Designing a minibinder against SecB

The target is the preprotein translocase subunit SecB from Halanaerobium, or possibly one domain of it: METINFKDSIIELKNVEYKNIGISQDIIDDIEKDKEFSIEMKTEDNYKIQELNENHVTLEYKRKKYFIPESFYEIEIIVTINYNLECEDPDLDEVKEDIDKNKKQLLLPASTQASLLIAQLTNVDTNKIPDFDPPFYKG

The starting binder has 65 residues: QPPPFEIELEERERESGEDDSRRVRVRTIRVRLDPEAIDGEDLEEALREIVREAIREANLEQRRR

Co-folded model of the target and the binder:
């Protein structure tokens, strides 16, 4: 099979969810007891192949940002990115392997938009704990 | 004298083997806090301020890598 080319990306924002959480009671309890405590901020990036045929690929990219213990905010961004496949008679199993091998490059346009959206949301919300998660590709 | 927080930054890449969903990256900023550093009339806002500073420091440290 010839080289598989992913062309003409089209990005669509499918969902933006922001939840204002407040402060975990566990943290309040630790402070009242004069105990040292920890807060984790996590950003999880996932994708799945939503549609795949001989001419077309749709990737669904999801970014979730949240705190442990549950505090401040929880954000979920879902973006789809559509590509045309330019390959004569593609083997779909090989296309899936190529996607996985090149996932950061293929998802970069979507991850960039998610980073920008989160930065904007976290600068204007009630919590004001801004963060810009780096794009998948670093210099 | 000592900073009011300690920071740990972790970034992992691994594939999830369940269903069609695959993990690309998990980024964690862990902040350990001394309750003495959280002072003032508005407990929540004092905590937010320290967390803001800790996240800023973690991001600066990451750029230097």
């Amino acid at each position: 099979m010839e080289t598989i080319n992913f062309k003409d990306s089209i990005i669509e924002l499918k969902n933006v969810e922001y939840k204002n959480i407040g402060i975990s009671q566990d943290i309040i309890d630790d402070i009242e007891k004069d105990k040292e405590f920890s807060i984790e901020m996590k950003t999880e990036d996932n994708y799945k192949i939503q549609e795949l045929n001989e001419n077309h690929v749709t990737l669904e990219y999801k970014r979730k940002k949240y705190f442990i213990p549950e505090s401040f905010y929880e954000i979920e961004i879902i973006v789809t990115i559509n590509y045309n496949l330019e390959c004569e008679d593609p083997d779909l199993d090989e296309v899936k392997e190529d996607i996985d091998k090149n996932k950061k490059q293929l998802l970069l346009p979507a991850s960039t938009q998610a980073s920008l959206l989160i930065a904007q949301l976290t600068n204007v919300d009630t919590n004001k704990i801004p963060d810009f998660d780096p794009p998948f590709y670093k210099g | 004298q000592p900073p009011p927080f300690e920071i740990e930054l972790e970034e992992r890449e691994r594939e999830s083997g369940e269903d069609d969903s695959r993990r690309v990256r998990v980024r964690t900023i862990r902040v350990r806090l001394d309750p003495e550093a959280i002072d003032g009339e508005d407990l929540e806002e004092a905590l937010r301020e320290i967390v803001r500073e800790a996240i800023r420091e973690a991001n600066l440290e990451q750029r230097r890598r």

At the center of the site is an exposed strand edge. The binder's second strand, residues 24 to 33, runs antiparallel to the target's F37 to D45. The binder's helix lies against a mostly nonpolar target surface formed by I23, I31, F37, M41, F72 and I129. Toward the other end of the strand, the target offers the charged D100, K104, D131 and D133.

Every structure and binding outcome here is computed, not measured. Each mutant is built on the best design so far, called the reference, which is initially the starting binder. Mutations always refer to the binder.

Mutant 1. For I29G/E36D, we expect binding to be far weaker than the reference's. In the reference, I29 pairs its backbone with the target's M41 and rests against that side chain, while the binder's E36 sits near the like-charged target D34. The mutant has no reliable pose, so its contacts cannot be read. Glycine removes a nonpolar side chain and favors strands poorly, making it the likelier cause.

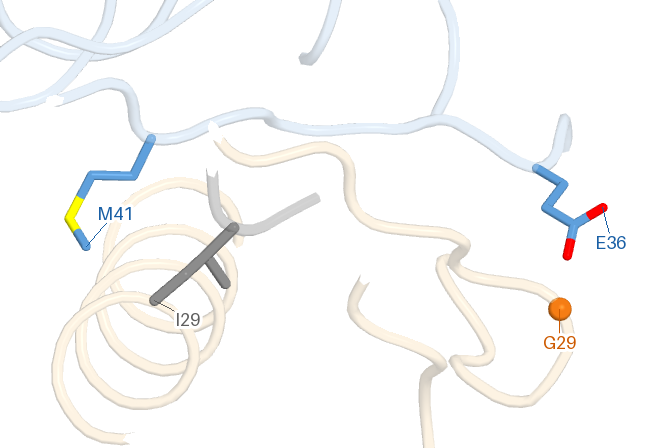
I29G overlaid on the earlier pose near target E36 and M41, with the old side chain in gray, the new in orange and target residues in blue. In every panel, a dashed line is a polar contact in that particular model; the text goes by what most predictions agree on, which may be fewer bonds.

Mutant 2. V31I/R32H/P35T is likely neutral for binding. The binder's I31 keeps its backbone bond to the target's I39 and adds side-chain contact. H32 trades a salt bridge with target E36 for a hydrogen bond to target S38. Threonine, unlike proline, can donate hydrogen bonds, and T35 bonds to the target backbone at D34 and K35. Meanwhile I29 loses side-chain contact with target M41, so gains and losses may cancel.

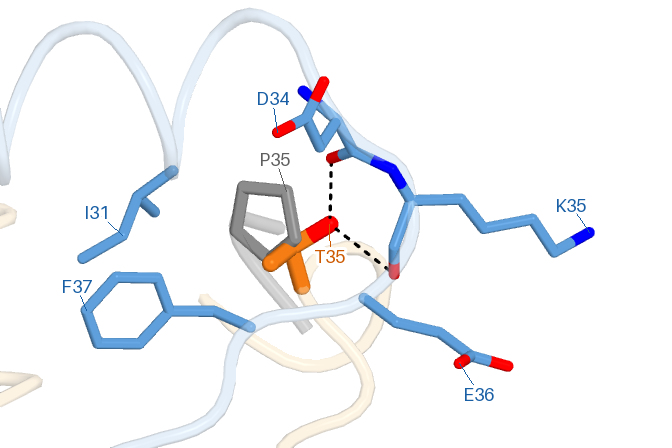
P35T beside target I31, D34, K35, E36 and F37.

Mutant 3. If E13R/E36P is introduced, the predicted result is a severe impairment. E13 forms a salt bridge with the target's K104, whereas R13 only grazes target K138 and G139. P36 has no lasting contact. The pose moves, and S21 replaces R22 as the backbone partner of target Y47. Reversing a charge beside a lysine plausibly contributes, though the proline may too.

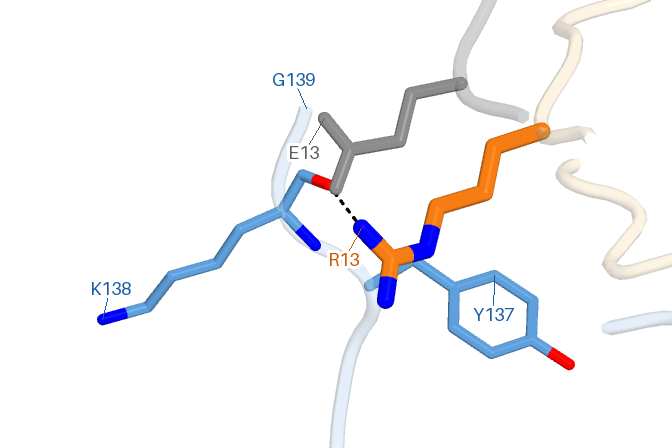
E13R near target Y137, K138 and G139, with the old binder overlaid on the new pose.

Mutant 4. One would expect E13K/L33F to bind more weakly than the reference. Position 13 again loses its salt bridge to target K104. The bulkier F33 gives up leucine's pairing with the target's F37, instead bonding to the target's K35 backbone and touching its I31. The binder is repositioned, and either mutation could be responsible.

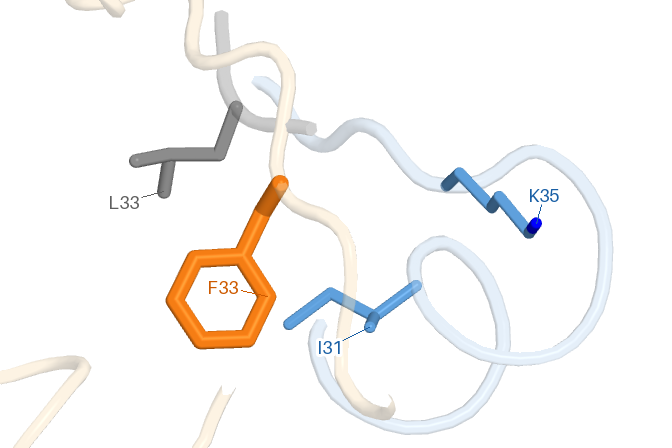
L33F near target I31 and K35, with the old binder overlaid on the new pose.

Mutant 5. R27K/E44Y/R52Q is predicted to reduce affinity sharply. R27 pairs with the target's T43 and forms salt bridges with its D131 and D133. K27 loses these and pairs with target M41, so the strand has slipped by two residues. Y44 retains contact with target I23, but Q52 lacks arginine's bonds to the target backbone at N127 and K128. Losing both long, multiply bonding arginines may loosen strand and helix together.

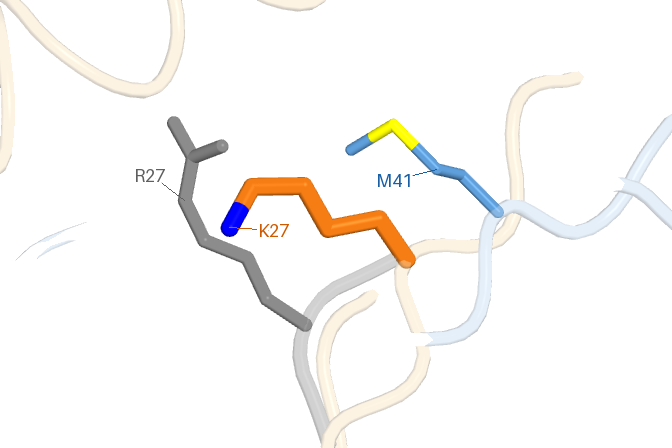
R27K near target M41, with the old binder overlaid on the new pose.

Mutant 6. According to the prediction, R22D/T28I makes the binder no better or worse at holding the target. D22 turns a salt bridge with target D100 into a like-charge encounter but keeps the backbone bond to target Y47. I28, branched like threonine, still lies against target E40 and K42, without the hydrogen bond to K42. Both lost polar interactions seem dispensable.

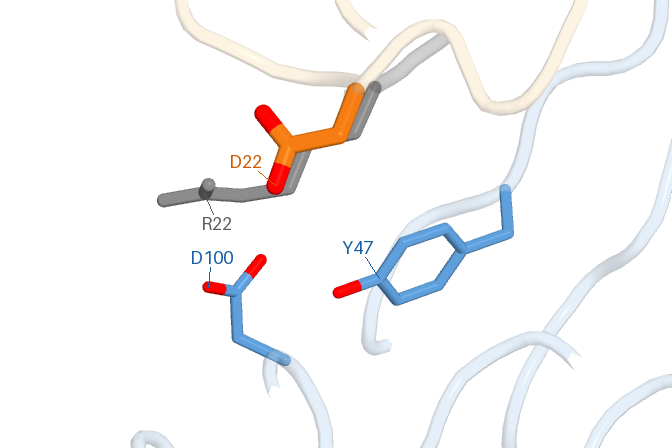
R22D beside target Y47 and D100.

Mutant 7. With R23L/P35S/E44V, we expect binding on par with the reference's. L23 cannot make arginine's hydrogen bond to target N46, while V44 adds target I28 to its contact with I23. S35 bonds to the target's D34 and K35 backbone, as threonine did. Any benefit may be offset by R27 losing its salt bridges to target D131 and D133.

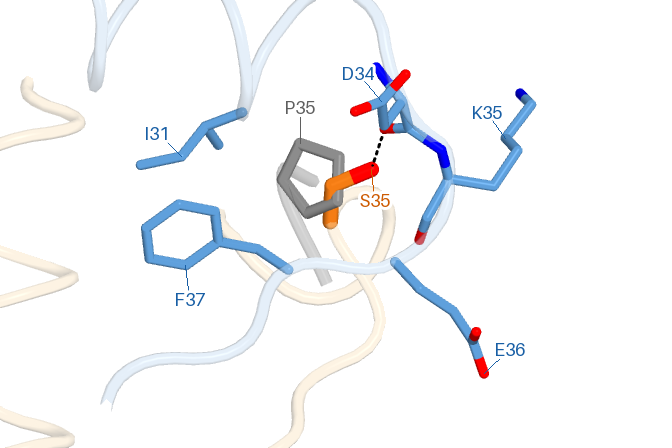
P35S beside target I31, D34, K35, E36 and F37.

Mutant 8. E15D/R32Q is likely to be highly detrimental to binding. D15 leaves the like-charged target D100, and Q32 touches target E36 without arginine's salt bridge. The pose changes, with S21 taking over target Y47. Mutant 2 lost the same salt bridge without a net penalty, so the contacts do not explain so large a drop.

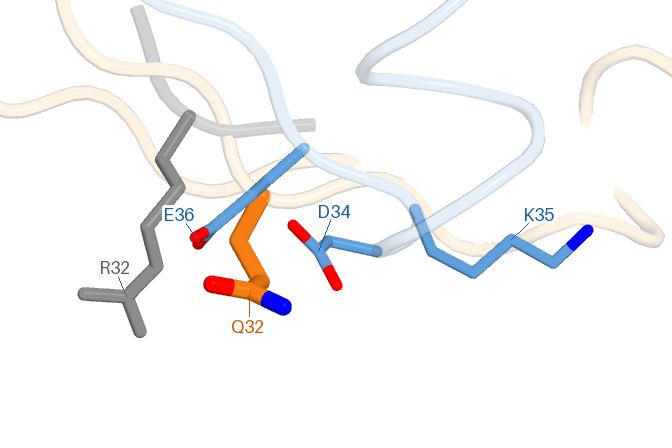
R32Q near target D34, K35 and E36, with the old binder overlaid on the new pose.

Mutant 9. Introducing E15N/T28R gives a predicted impairment. N15 removes the like charge near target D100, and R28 gains a salt bridge with target E40. However, position 28 loses contact with target K42, and the binder moves, separating R22 from target Y47. An attractive new charge pair evidently need not improve the whole interface.

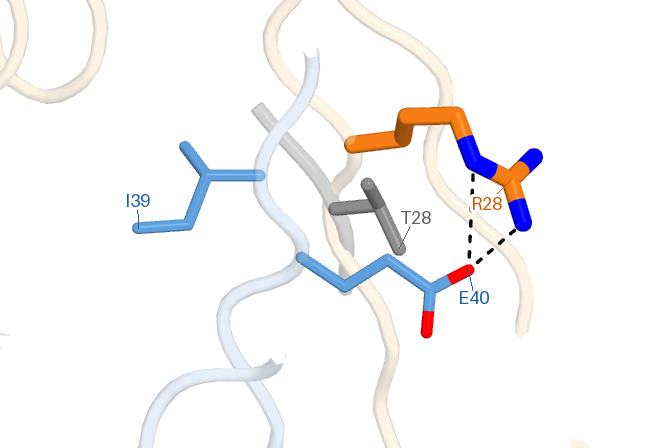
T28R near target I39 and E40, with the old binder overlaid on the new pose.

Mutant 10. One would expect D20N/R27K/I38Y to bind about as tightly as the reference. Position 20, previously on the fringe, gains a hydrogen bond to target K103, while Y38 loses isoleucine's contacts with target I31 and F37. K27 again slips from target T43 to M41, but keeps a salt bridge with target D131. A shifted strand can therefore be tolerated.

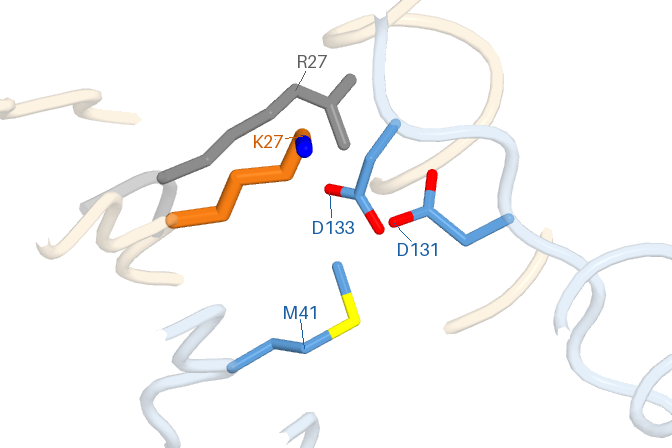
R27K near target M41, D131 and D133, with the old binder overlaid on the new pose.

Mutant 11. D20N/R27K/R32N reduces predicted affinity. N20 reaches target K103 and K27 pairs with target M41, as in mutant 10. Here, though, K27 has no salt bridge to target D131, and the short N32 loses arginine's bridge to target E36. The shifted pose may be harder to sustain with neither charge pair.

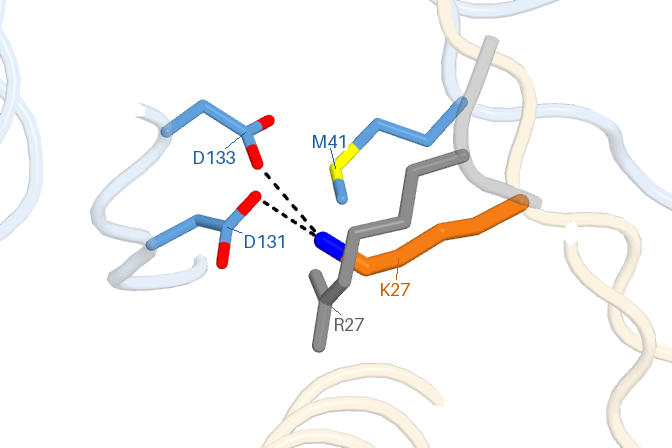
R27K and target M41, D131 and D133, with the old binder overlaid on the new pose.

Mutant 12. The prediction is that R22D/I29L/I55V makes the binder better at holding the target. D22 keeps only its backbone bond to target Y47. L29 preserves both backbone and side-chain contact with target M41, and V55 adds target I129 to its contacts with M41 and D131. Elsewhere, V31 gains side-chain contact with target I39, and Q62 meets target P134. Since R22D appeared in a neutral mutant, a better nonpolar fit around M41 is a plausible cause, though no mutation is isolated. This mutant becomes the reference, and all three mutations carry forward.

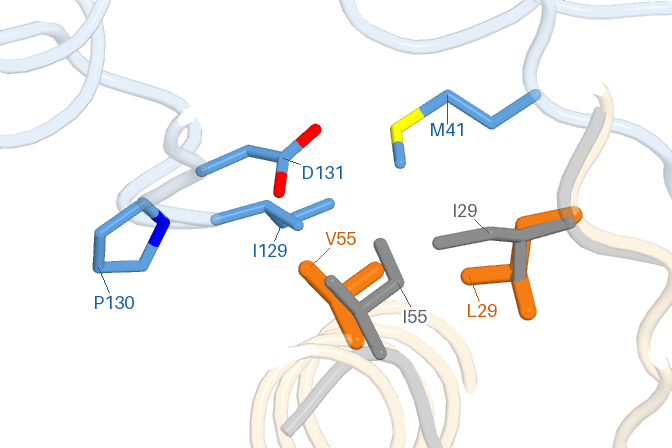
I55V and I29L beside target M41, I129, P130 and D131.

Mutant 13. For E13D/V26L, we expect weaker binding than the new reference's. Aspartate keeps the charge but is shorter, and the salt bridge to target K104 disappears. L26 moves from the target's E44 to its E40 and K42 as the strand slips, leaving R25 paired with target T43 instead of D45. Both reach at 13 and size at 26 may matter.

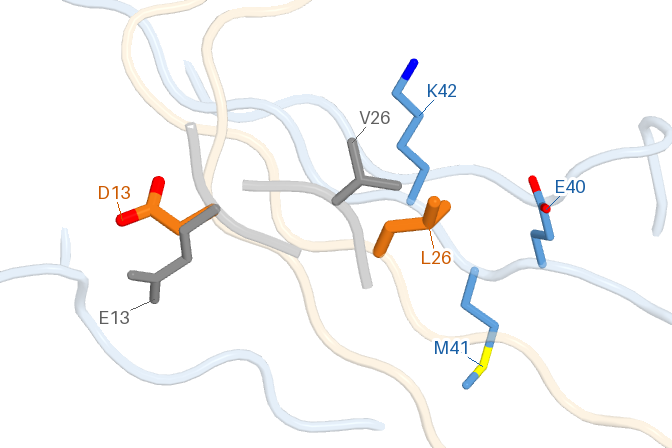
V26L and E13D with target E40, M41 and K42, the old binder overlaid on the new pose.

Mutant 14. R23K/R25D/N59Q is likely detrimental to binding. Position 23 remains peripheral, and Q59 keeps the hydrogen bond to target D131 while adding contact with F132. R25 forms a salt bridge with target D45, bonds to the target's P134 and P135 backbone and lies against its F136. D25 loses these and puts a negative charge beside D45, which a new salt bridge to target K104 apparently cannot repay.

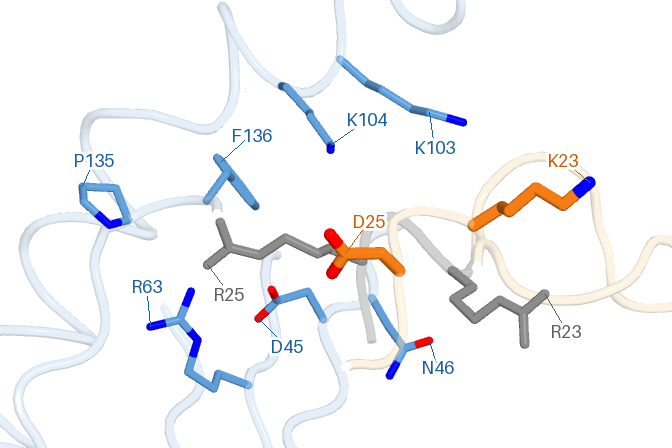
R25D and R23K with target D45, N46, R63, K103, K104, P135 and F136.

Mutant 15. If E13K/V24P is introduced, binding is predicted to suffer. K13 again leaves target K104. V24 pairs with the target's D45 and nestles among its N46, Y47, K103 and F136. Proline has no backbone NH to offer a neighboring strand, and P24 merely touches target E44. The strand slips and D22 releases target Y47, probably reflecting both mutations.

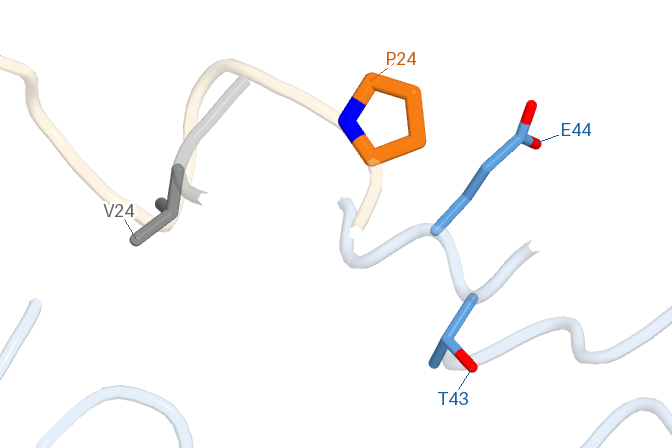
V24P near target T43 and E44, with the old binder overlaid on the new pose.

Mutant 16. One would expect V24S/V26A/V31L to bind far more weakly than the reference. S24 retains contact only with target N46, A26 hardly reaches target E44, and L31 keeps its backbone bond to target I39 without the side-chain contact. The links to target Y47 and K104 also go. Valine's branched side chain favors strands, so replacing three may cost both shape and buried surface.

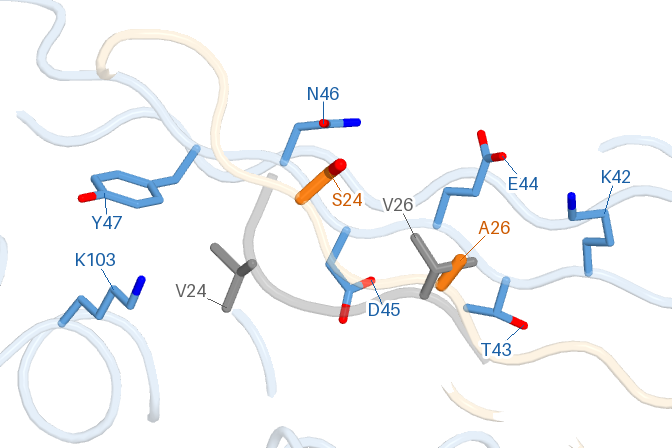
V24S and V26A beside target K42 through Y47 and K103.

Mutant 17. D22L/R25F lowers the predicted affinity. L22 keeps the backbone bond to target Y47 and adds side-chain contact. F25 still pairs with target D45 but loses the salt bridge and the contacts with target P134 to F136. It lies against target K104, which parts from E13. As with aspartate, losing arginine's combination of charge, reach and hydrogen bonding is the likely cost.

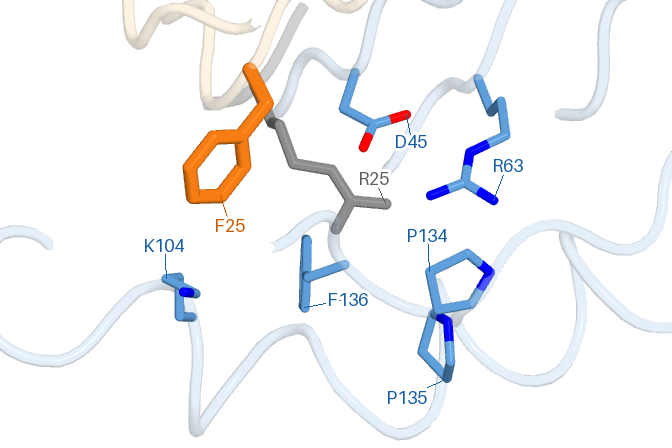
R25F with target D45, R63, K104, P134, P135 and F136.

Mutant 18. According to the prediction, L33I/P35T improves the binder's hold on the target. I33 keeps the backbone pairing with target F37 but loses side-chain contact. T35 adds target I31 and F37 to proline's contacts and bonds to the target backbone at D34 and K35, plausibly securing this end of the strand. P35T also appeared in neutral mutant 2, so the gain may depend on I33 or on the other residues around it. Both mutations carry forward into a new reference.

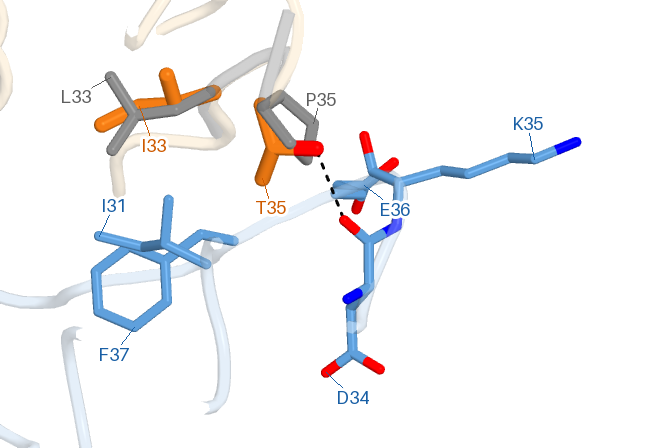
P35T and L33I beside target I31, D34, K35, E36 and F37.

Mutant 19. For Q1N/S16E/V26K, we expect binding to be weaker than the reference's. Position 1 has no persistent contact either way, and E16 loses serine's faint contact around target D100. K26 gains a salt bridge with target E44 but comes close to the like-charged target K42. That repulsion, or the loss of a strand-favoring valine, may outweigh the gain.

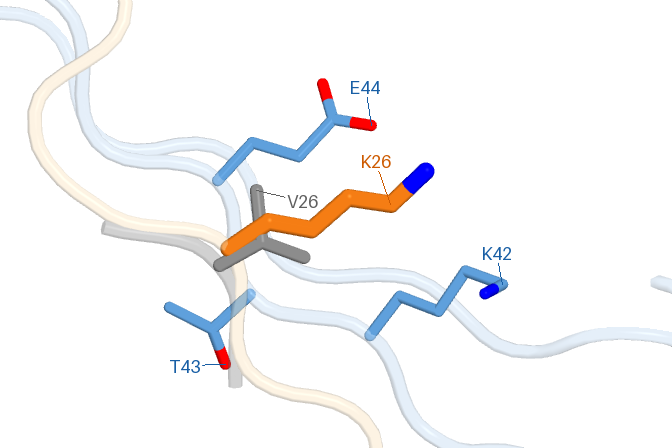
V26K beside target K42, T43 and E44.

The best design overall is mutant 18, which carries R22D/I29L/L33I/P35T/I55V and has a confidently predicted interface: QPPPFEIELEERERESGEDDSDRVRVRTLRVRIDTEAIDGEDLEEALREIVREAVREANLEQRRR

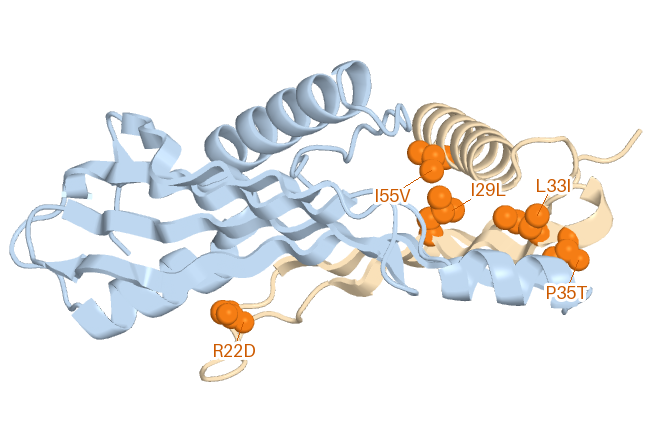
The final complex, with the target in pale blue, the binder in pale orange and side chains that differ from the start as orange spheres.

For this target, the predictions favor a binder strand paired along F37 to D45, with a further backbone bond to Y47. On that strand they favor valine at 24 and 26 and aliphatic side chains at 29, 31 and 33. R25 suits the target's D45 and P134 to F136, R27 reaches its D133, and R32 meets its E36, although lysine at 27 and histidine at 32 are each tolerated in one combination. Outside the strand, they favor glutamate at 13 for target K104 and a small hydroxyl-bearing residue at 35 for the target's D34 and K35 backbone. On the helix, nonpolar L47, V51 and V55 cover the target's I23, F72, I129 and M41, while R48 and R52 bond around its N127 and K128, though most of these positions go untested.

The predictions disfavor glycine or proline in the paired strand, shortening or reversing the charge at 13, replacing R25, and adding salt bridges that bring a like-charge clash or displace the strand. Because every mutant combines mutations, these preferences are inferences, firmest where several mutants agree.